Designing a minibinder against DNA-3-methyladenine glycosylase II

This site posed a mixed chemical problem: hydrophobic side chains lay among charged groups and open loops, so a binder had to cover greasy surface without stranding polar atoms. The target was an alphaproteobacterial DNA-3-methyladenine glycosylase II, and the binder had 74 residues. All structures and binding outcomes described here came from computation, not experiment.

Target sequence: MFRLETQAELDDAVARLAAKDRRLAMVVDTHGLPRLRRMPPNLESLLRIVTDQLISLKAGEAIWRRLEDRLAPFEPLTLTACTIEELMDLGLSRAKARTFHAAADALLHGRLCLHAARTHPDQEVLRQLQAIPGIGPWTSSIFLLFGLGRPDAWPTGDLALQIAAMDLAGTTGRPGAAEMEALARPWQPLRGAAAHLLWSHYRGLKGIPQSGS

Starting binder: MIDVFKVTAEQFVAFFDKHPELIDPFQEYLEENGVSAFDSINPEDLMSFRAAELQVEFIEKRFGDEAPKLLGLE

Here is the predicted structure of the unmutated complex.
């Protein structure tokens, strides 16, 4: 099954999209090929996504180092043995601490199986992730794309994608979720590669470095 | 008032760097408005539109005319 696990795979997907859509070809001509964004498809990566929400990279890194010191190698039983208050003392918000517990609980009781997720359909993986309190369609799509390399993962409601699409399509107003879904439909089954291109375009619009860092 | 499309992910998270005590109230605000607490804003330019919209509303309600400055737009 086709995946976006290597830079060469993303480059191929981007080439296919650019051949079919002149607007995406223009993004490649302007900014070059986008760099693949990846993370290991494991509990640690999911917890890192949760940890980094709403805070700077520097703040997230500091919290994460404390979490590593206390909890690595991030096993479900170790997480459930930590109280909410202990997790908050390490720097997590209460909502983040509750989600750490809920994710661990989901793994312990088989409601989420990260090993099986590697071969499951996208919709089944999304369903399992979204059953965890605090994890919604956008976060689960990010894990699907960056963690599992799923080429058609589409981050529902992403602001940067909306801004990029508005500029590329020349719309007179903000494209809402329904408009974004319709606009992205021709990019199936490679909407994840299209997302990398749209994020690249967005960075260009905002004067942000293209390295993804 | 504030156009969400004019704010970057870095600007959104810089607010919480300066106001970490507001993270929990904001995550509660997301839940109250039907948004999962972590369908939100990530400093690697990953932004949920609805979470970004609600953050602007949250800041405007609490800080009024100072909101653009707090979001780095002034």
């Amino acid at each position: 099954m086709f995946r976006l696990e290597t830079q060469a795979e993303l480059d191929d997907a981007v080439a296919r999209l650019a051949a079919k859509d002149r607007r995406l070809a223009m993004v490649v001509d302007t900014h070059g090929l986008p760099r693949l964004r990846r993370m290991p498809p494991n509990l640690e990566s999911l917890l890192r996504i949760v940890t980094d929400q709403l805070i700077s990279l520097k703040a997230g890194e500091a919290i994460w180092r404390r979490l590593e010191d206390r909890l690595a190698p991030f096993e479900p039983l170790t997480l459930t043995a930590c109280t909410i208050e202990e997790l908050m003392d390490l720097g997590l918000s209460r909502a983040k601490a509750r989600t750490f517990h809920a994710a661990a609980d989901a793994l312990l009781h088989g409601r989420l199986c990260l090993h099986a997720a590697r071969t499951h359909p996208d919709q089944e993986v999304l369903r399992q992730l979204q059953a965890i309190p605090g994890i919604g369609p956008w976060t689960s799509s990010i894990f699907l794309l960056f963690g599992l390399g799923r080429p058609d993962a589409w981050p529902t409601g992403d602001l940067a994608l909306q801004i990029a699409a508005m500029d590329l399509a020349g719309t007179t107003g903000r494209p809402g979720a329904a408009e974004m879904e319709a606009l992205a439909r021709p990019w199936q089954p490679l909407r994840g590669a299209a997302a990398h291109l749209l994020w690249s375009h967005y960075r260009g619009l905002k004067g942000i470095p293209q390295s993804g860092s | 008032m504030i156009d969400v499309f004019k704010v970057t992910a870095e600007q959104f998270v810089a607010f919480f760097d300066k106001h970490p005590e507001l993270i929990d109230p904001f995550q509660e605000y997301l839940e109250e408005n039907g948004v999962s607490a972590f369908d939100s804003i990530n400093p690697e330019d990953l932004m949920s539109f609805r979470a970004a919209e609600l953050q602007v509303e949250f800041i405007e309600k609490r800080f009024g005319d100072e909101a653009p400055k707090l979001l780095g737009l002034e």

A script chose the edits, and each trial was compared with the parent sequence, meaning the best design up to that point.

Trial 1 made M47Q in the binder's long loop, where methionine lay against target L159 and Y202 and its backbone hydrogen-bonded to D158 and L159. Upon this edit, the complex was predicted to form much less readily. No reliable pose emerged. Glutamine has a similar reach, but its amide probably suited these hydrophobic neighbours poorly.

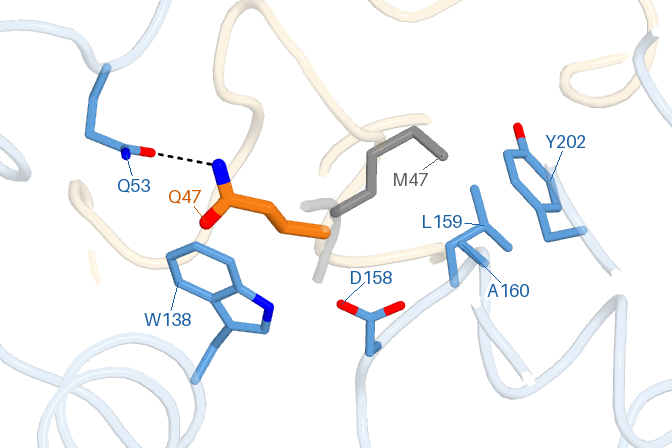
M47Q near target D158, L159 and Y202, with the old side chain gray, the new one orange and target residues blue. The close-ups each come from a single predicted structure, whose polar contacts are dashed; the text goes by what most predictions agree on, which may be fewer bonds.

Trial 2 made D24T in the binder's second helix. The aspartate touched target S93 and R94 and hydrogen-bonded to the R94 backbone. For predicted binding, the edit was severely detrimental. The variant could not be placed with confidence; threonine may have lacked the charge and geometry to replace that bond.

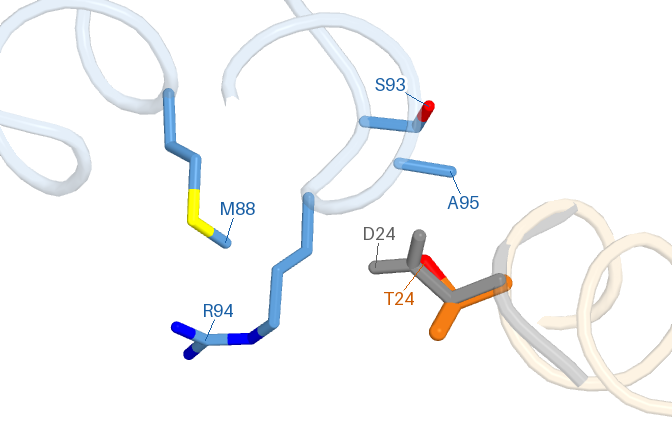
D24T laid onto the parent's pose, near target S93 and R94.

Trial 3 combined F26W+E44D. Binder F26 rested on target L54, while E44 formed a salt bridge and a backbone hydrogen bond with target R37 and touched L57. Following these edits, the binder was expected to bind far more weakly. Its placement was uncertain. Either the larger ring or the shorter acid could have been responsible.

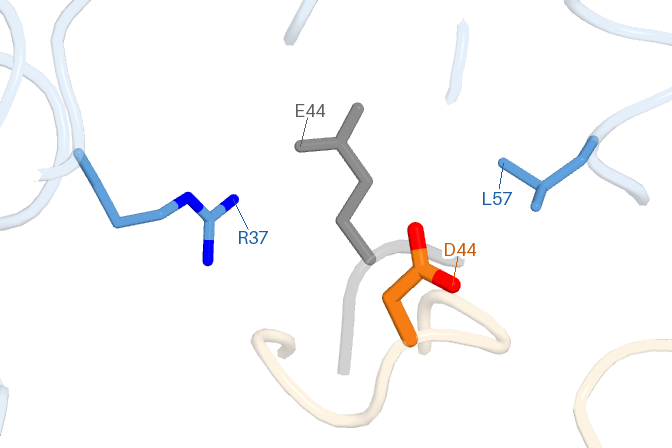
E44D beside target R37 and L57.

Trial 4 tested V13F+A37H. V13, in the binder's first helix, sat against target L54, I55 and S56, while loop residue A37 grazed target G134. Toward the target, this variant was predicted to be much the weaker binder. No dependable pose resulted. Both edits added bulk, so crowding at either position was plausible.

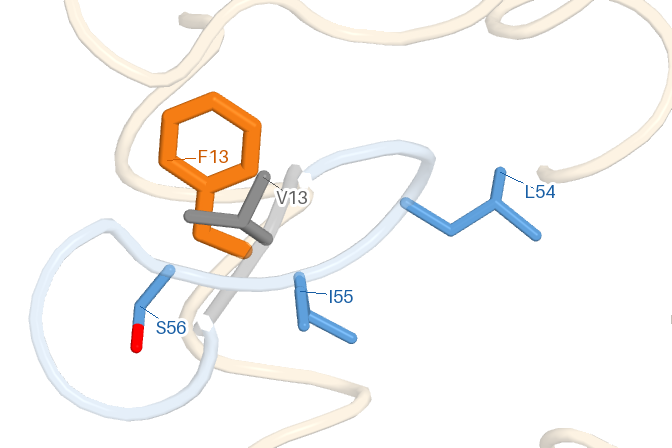
V13F beside target L54, I55 and S56.

Trial 5 made F26R, replacing the second-helix ring that rested on target L54. In this variant, the binder's modelled hold was far weaker. Without a trustworthy pose, I could only infer that a flexible, charged side chain made a poor cover for the leucine.

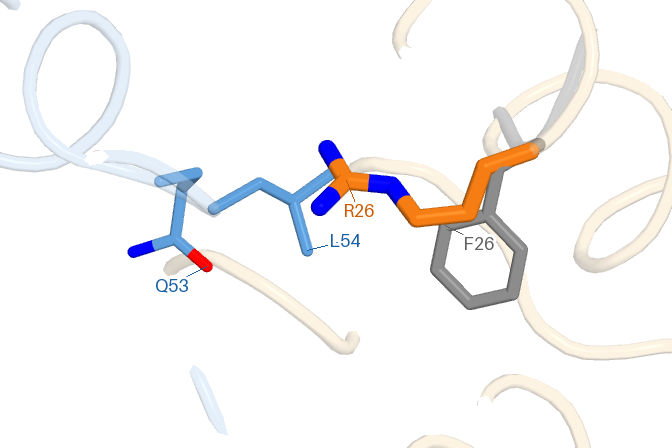
F26R laid onto the parent's pose, near target Q53 and L54.

Trial 6 paired F38S+I41E in the binder's long loop. F38 contacted target V50, Q53, A95, K96, T99 and G134, with backbone bonds to G134 and T139; I41 made a backbone-to-backbone bond with target L54. Carrying both edits, the binder was predicted to bind far worse than the parent sequence. No clear pose was found. Serine may have left a gap, or glutamate may have brought charge into a hydrophobic spot.

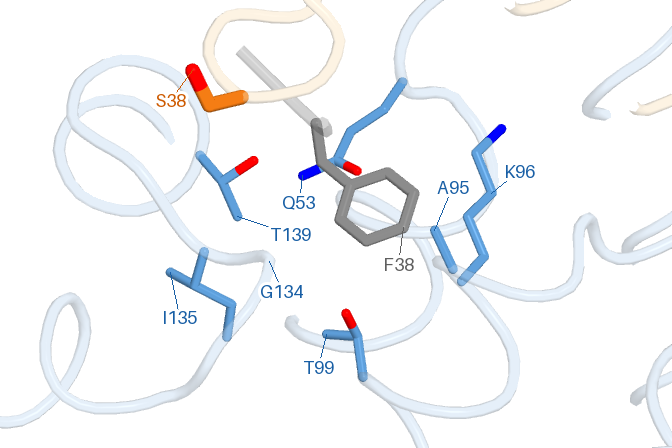
F38S among target Q53, A95, K96, T99, G134 and T139.

Trial 7 made I41V, at the loop residue whose backbone paired with target L54. Upon this edit, the complex was computed to form about as readily. Valine kept that bond, although binder D39 lost touch with target P137. A main-chain contact presumably had little need of isoleucine's extra carbon. The parent sequence was retained.

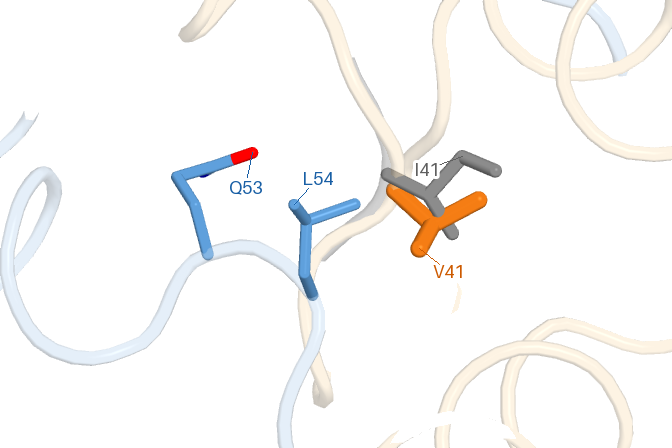
I41V beside target Q53 and L54.

Trial 8 combined D39N+E44G. Binder D39 hydrogen-bonded to the backbone of target G136, W138 and T139 and to the T139 side chain, while E44 bridged to target R37. As far as predicted binding went, the pair was highly detrimental. The pose was unresolved. Carboxylates suit both backbone NH groups and arginine, so losing either could have mattered, as could glycine's flexibility.

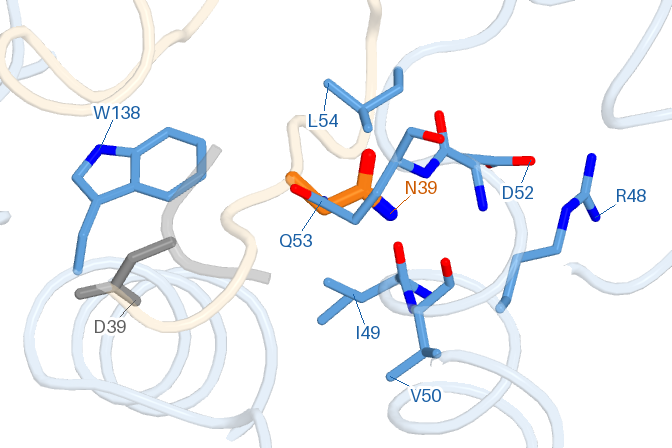
D39N laid onto the parent's pose, with target V50, Q53, L54 and W138.

Trial 9 made F16W in the binder's first helix, where phenylalanine leaned on target L54. Following the edit, the binder was predicted to bind more weakly. Its position on the target was uncertain, but the larger indole may have fitted awkwardly around the leucine.

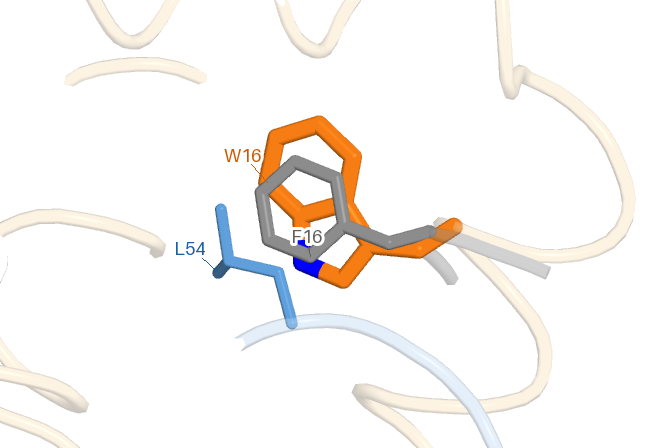
F16W beside target L54.

Trial 10 tested F26M+F49L. Binder F26 touched target L54; F49, in the third helix, lay against target L159, Q162 and R174 and made a backbone bond with G157. This variant was computed to be the weaker binder. M26 still reached L54, and L49 kept all but the R174 contact.

Elsewhere, binder D3 gained a salt bridge to target R174, S36 a bond to target G134 and I41 a contact with target I49. However, binder V13 left target L54, and D17 and D24 lost bonds to target S56 and R94, respectively. Loosening of the first two helices may have outweighed the gains, though neither edit could be singled out.

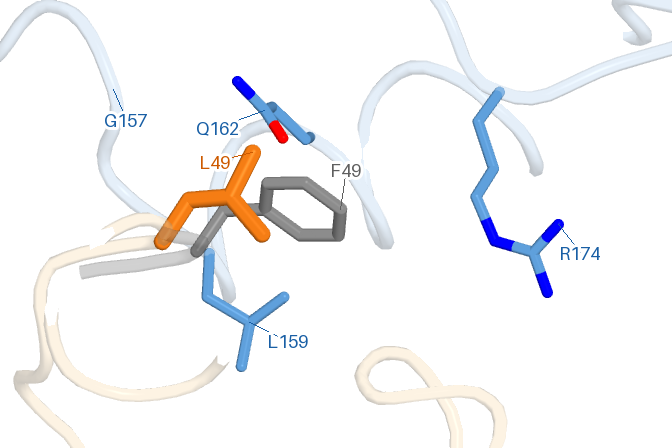
F49L near target G157, L159, Q162 and R174.

Trial 11 paired D24Q+F38H. Binder D24 bonded to the target R94 backbone, and F38 occupied the space between target V50, K96, T99 and G134. In this variant, the predicted hold on the target was much weaker. No credible pose emerged. As with D24T, losing the aspartate could have been enough, leaving histidine's own effect unknown.

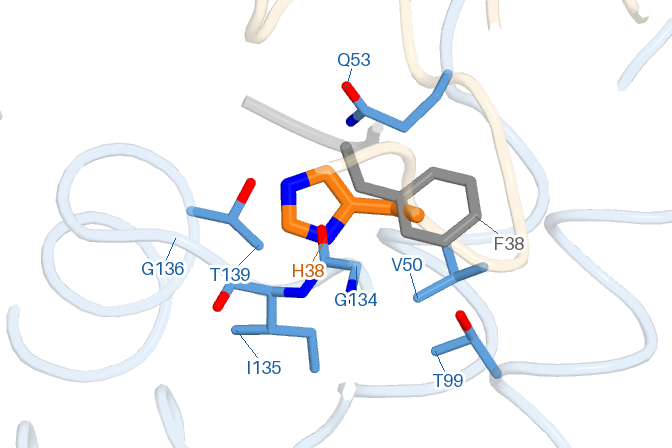
F38H laid onto the parent's pose, near target V50, Q53, T99 and G134.

Trial 12 combined F16L+E31D. Binder F16 contacted target L54, while E31, in the second helix, only brushed target G134. Carrying these edits, the binder was expected to bind far worse than the parent sequence. It had no dependable placement. Losing the ring was one possible cause, but aspartate is also a poorer helix former than glutamate.

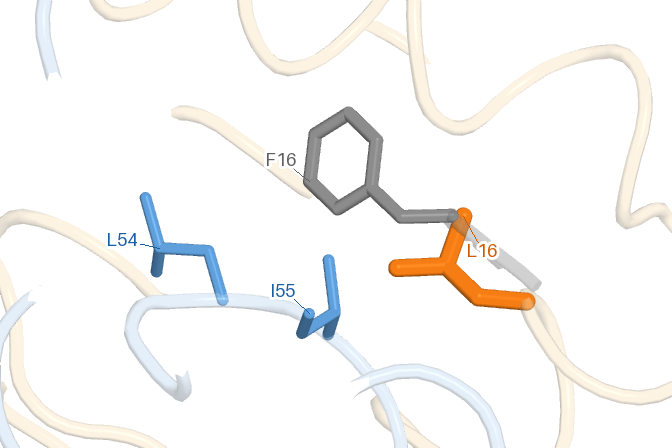
F16L beside target L54 and I55.

Trial 13 made F16I alone, again replacing the ring against target L54. Upon this edit, the complex was predicted to form far less readily. The pose was again unreliable. Taken with the tryptophan and leucine variants, this suggested that hydrophobicity was insufficient and that phenylalanine's shape mattered, at the interface or within the binder's fold.

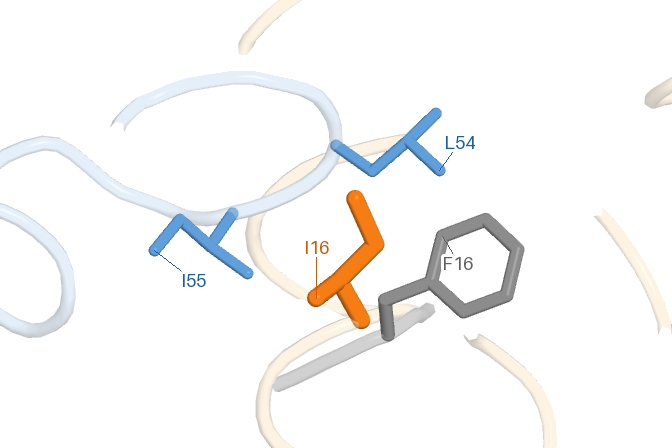
F16I laid onto the parent's pose, near target L54 and I55.

Trial 14 made I23H in the binder's second helix, where isoleucine made only glancing contact with target L54, I55 and S93. For computed binding, the edit was strongly detrimental. No convincing pose was obtained, and such light contacts did not explain the loss. Isoleucine may have supported the binder's own packing.

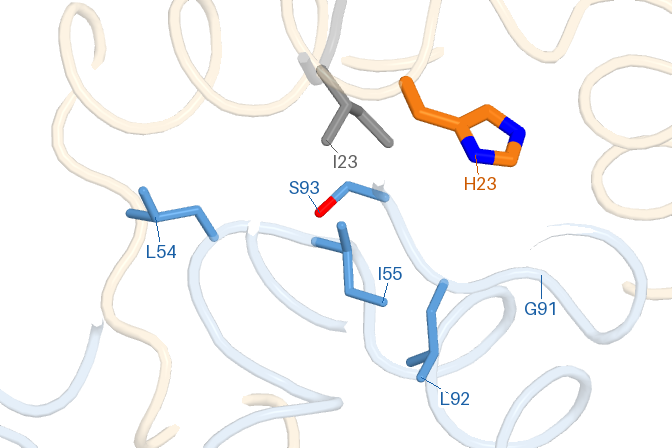
I23H near target L54, I55 and S93.

Trial 15 tested K6F+F38N. Binder K6, in the N-terminal loop, skimmed target K206, while F38 sat among target V50, Q53, A95, K96, T99 and G134. Following these edits, the binder was predicted to bind far more strongly.

F6 still only skimmed K206. N38 kept its contacts with V50 and K96 and its backbone bonds to G134 and T139, and added a hydrogen bond to T99. Binder S36 picked up target I135, while D39 lost target P137. An amide may have suited this partly polar pocket, with a reach and geometry that serine and histidine would not share. Removing a positive charge near K206 could also have helped, and neither edit was tested alone. Both were carried forward as the new parent sequence.

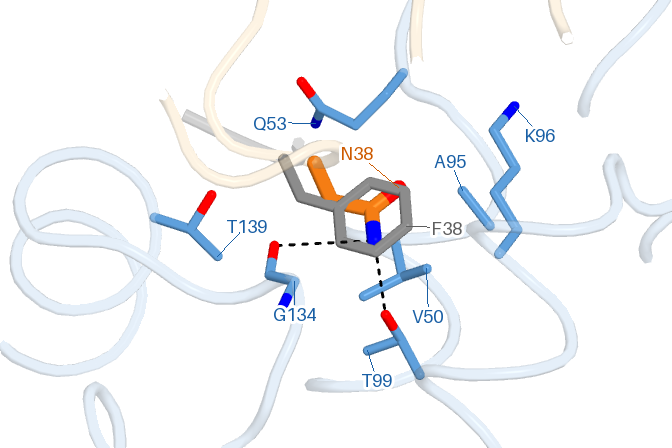
F38N among target V50, K96, T99, G134 and T139.

Trial 16 made F49A, removing the third-helix ring that lay against target L159, Q162 and R174. Built from the new parent sequence, this variant was predicted to be the stronger binder. Alanine kept the G157 backbone bond and the L159 contact. Binder E53 gained a salt bridge to target R174, and the D39 backbone bonded to target Q53, while binder F5 lost touch with L159 and R174.

Clearing the ring probably let the arginine reach the glutamate. The earlier F49L variant had not formed that bridge, though it also carried F26M. F49A joined the parent sequence.

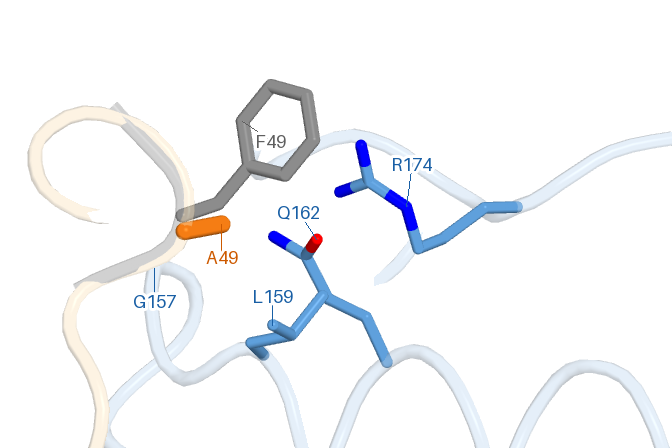
F49A near target G157, L159, Q162 and R174.

Trial 17 made F26Y, at the binder ring resting on target L54. In this variant, the modelled hold was essentially unchanged. Tyrosine kept the contact, presumably because it preserved the six-membered ring that tryptophan, arginine and methionine had not matched. The edit was not kept.

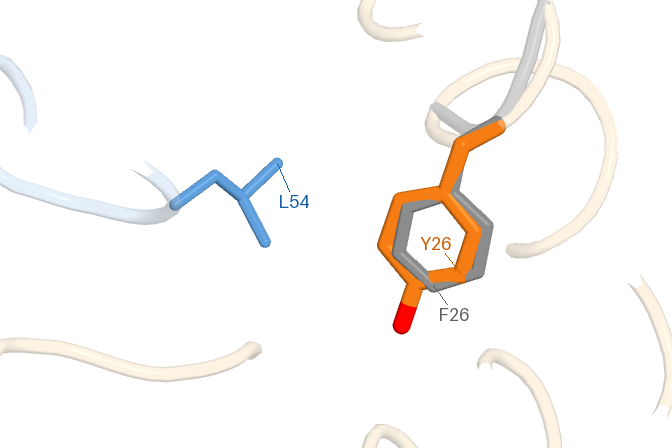
F26Y beside target L54.

Trial 18 made V7I in the binder's N-terminal loop, where valine only just reached target Y202. Carrying it, the binder was predicted to bind much like the parent sequence. Isoleucine was equally peripheral, so its extra carbon apparently found little to do, and the edit was dropped.

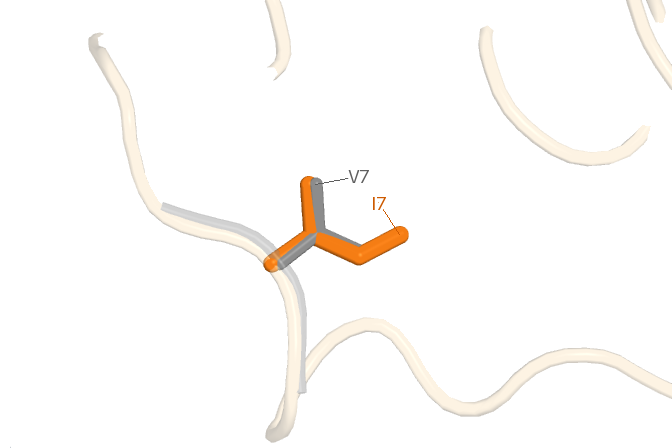
V7I, with no target residue close enough to be drawn.

The best design overall carried K6F+F38N+F49A. It had a confidently modelled interface and was predicted to bind far better than the start.

Final binder: MIDVFFVTAEQFVAFFDKHPELIDPFQEYLEENGVSANDSINPEDLMSARAAELQVEFIEKRFGDEAPKLLGLE

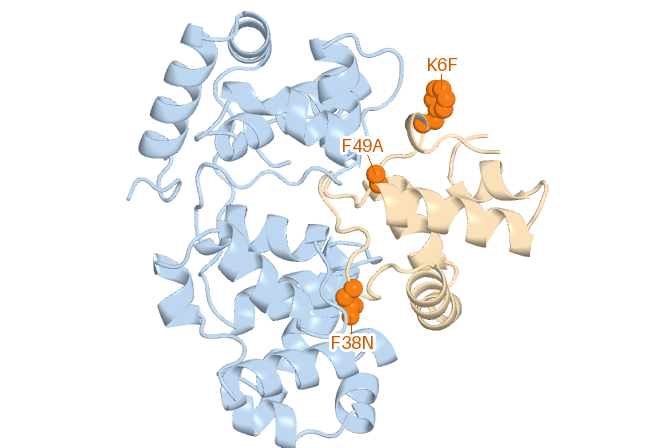
The final complex, with the target pale blue, the binder pale orange and the changed side chains as orange spheres.

The predictions favored a binder that surrounded target L54 with well-fitted hydrophobic groups: phenylalanine at binder position 16, phenylalanine or tyrosine at 26, and the original V13 and I23 nearby. Its long loop paired backbone with target G134, L54 and L159, accepted isoleucine or valine at 41, and favored methionine over glutamine at 47. Binder L46, never varied, lay against target W138, F146 and W199.

Among polar groups, the predictions favored aspartate at binder position 24 for the target R94 backbone. Binder D39 at the target G136 to T139 stretch and E44 at target R37 also looked worth keeping, although they were changed only in pairs. The best design had asparagine at 38 bonding to target T99, introduced together with F6, and a small alanine at 49 that seemed to let binder E53 pair with target R174. The things to avoid were charged or ill-shaped side chains around target L54, loss of the binder's anchoring acids, and a bulky ring at binder position 49.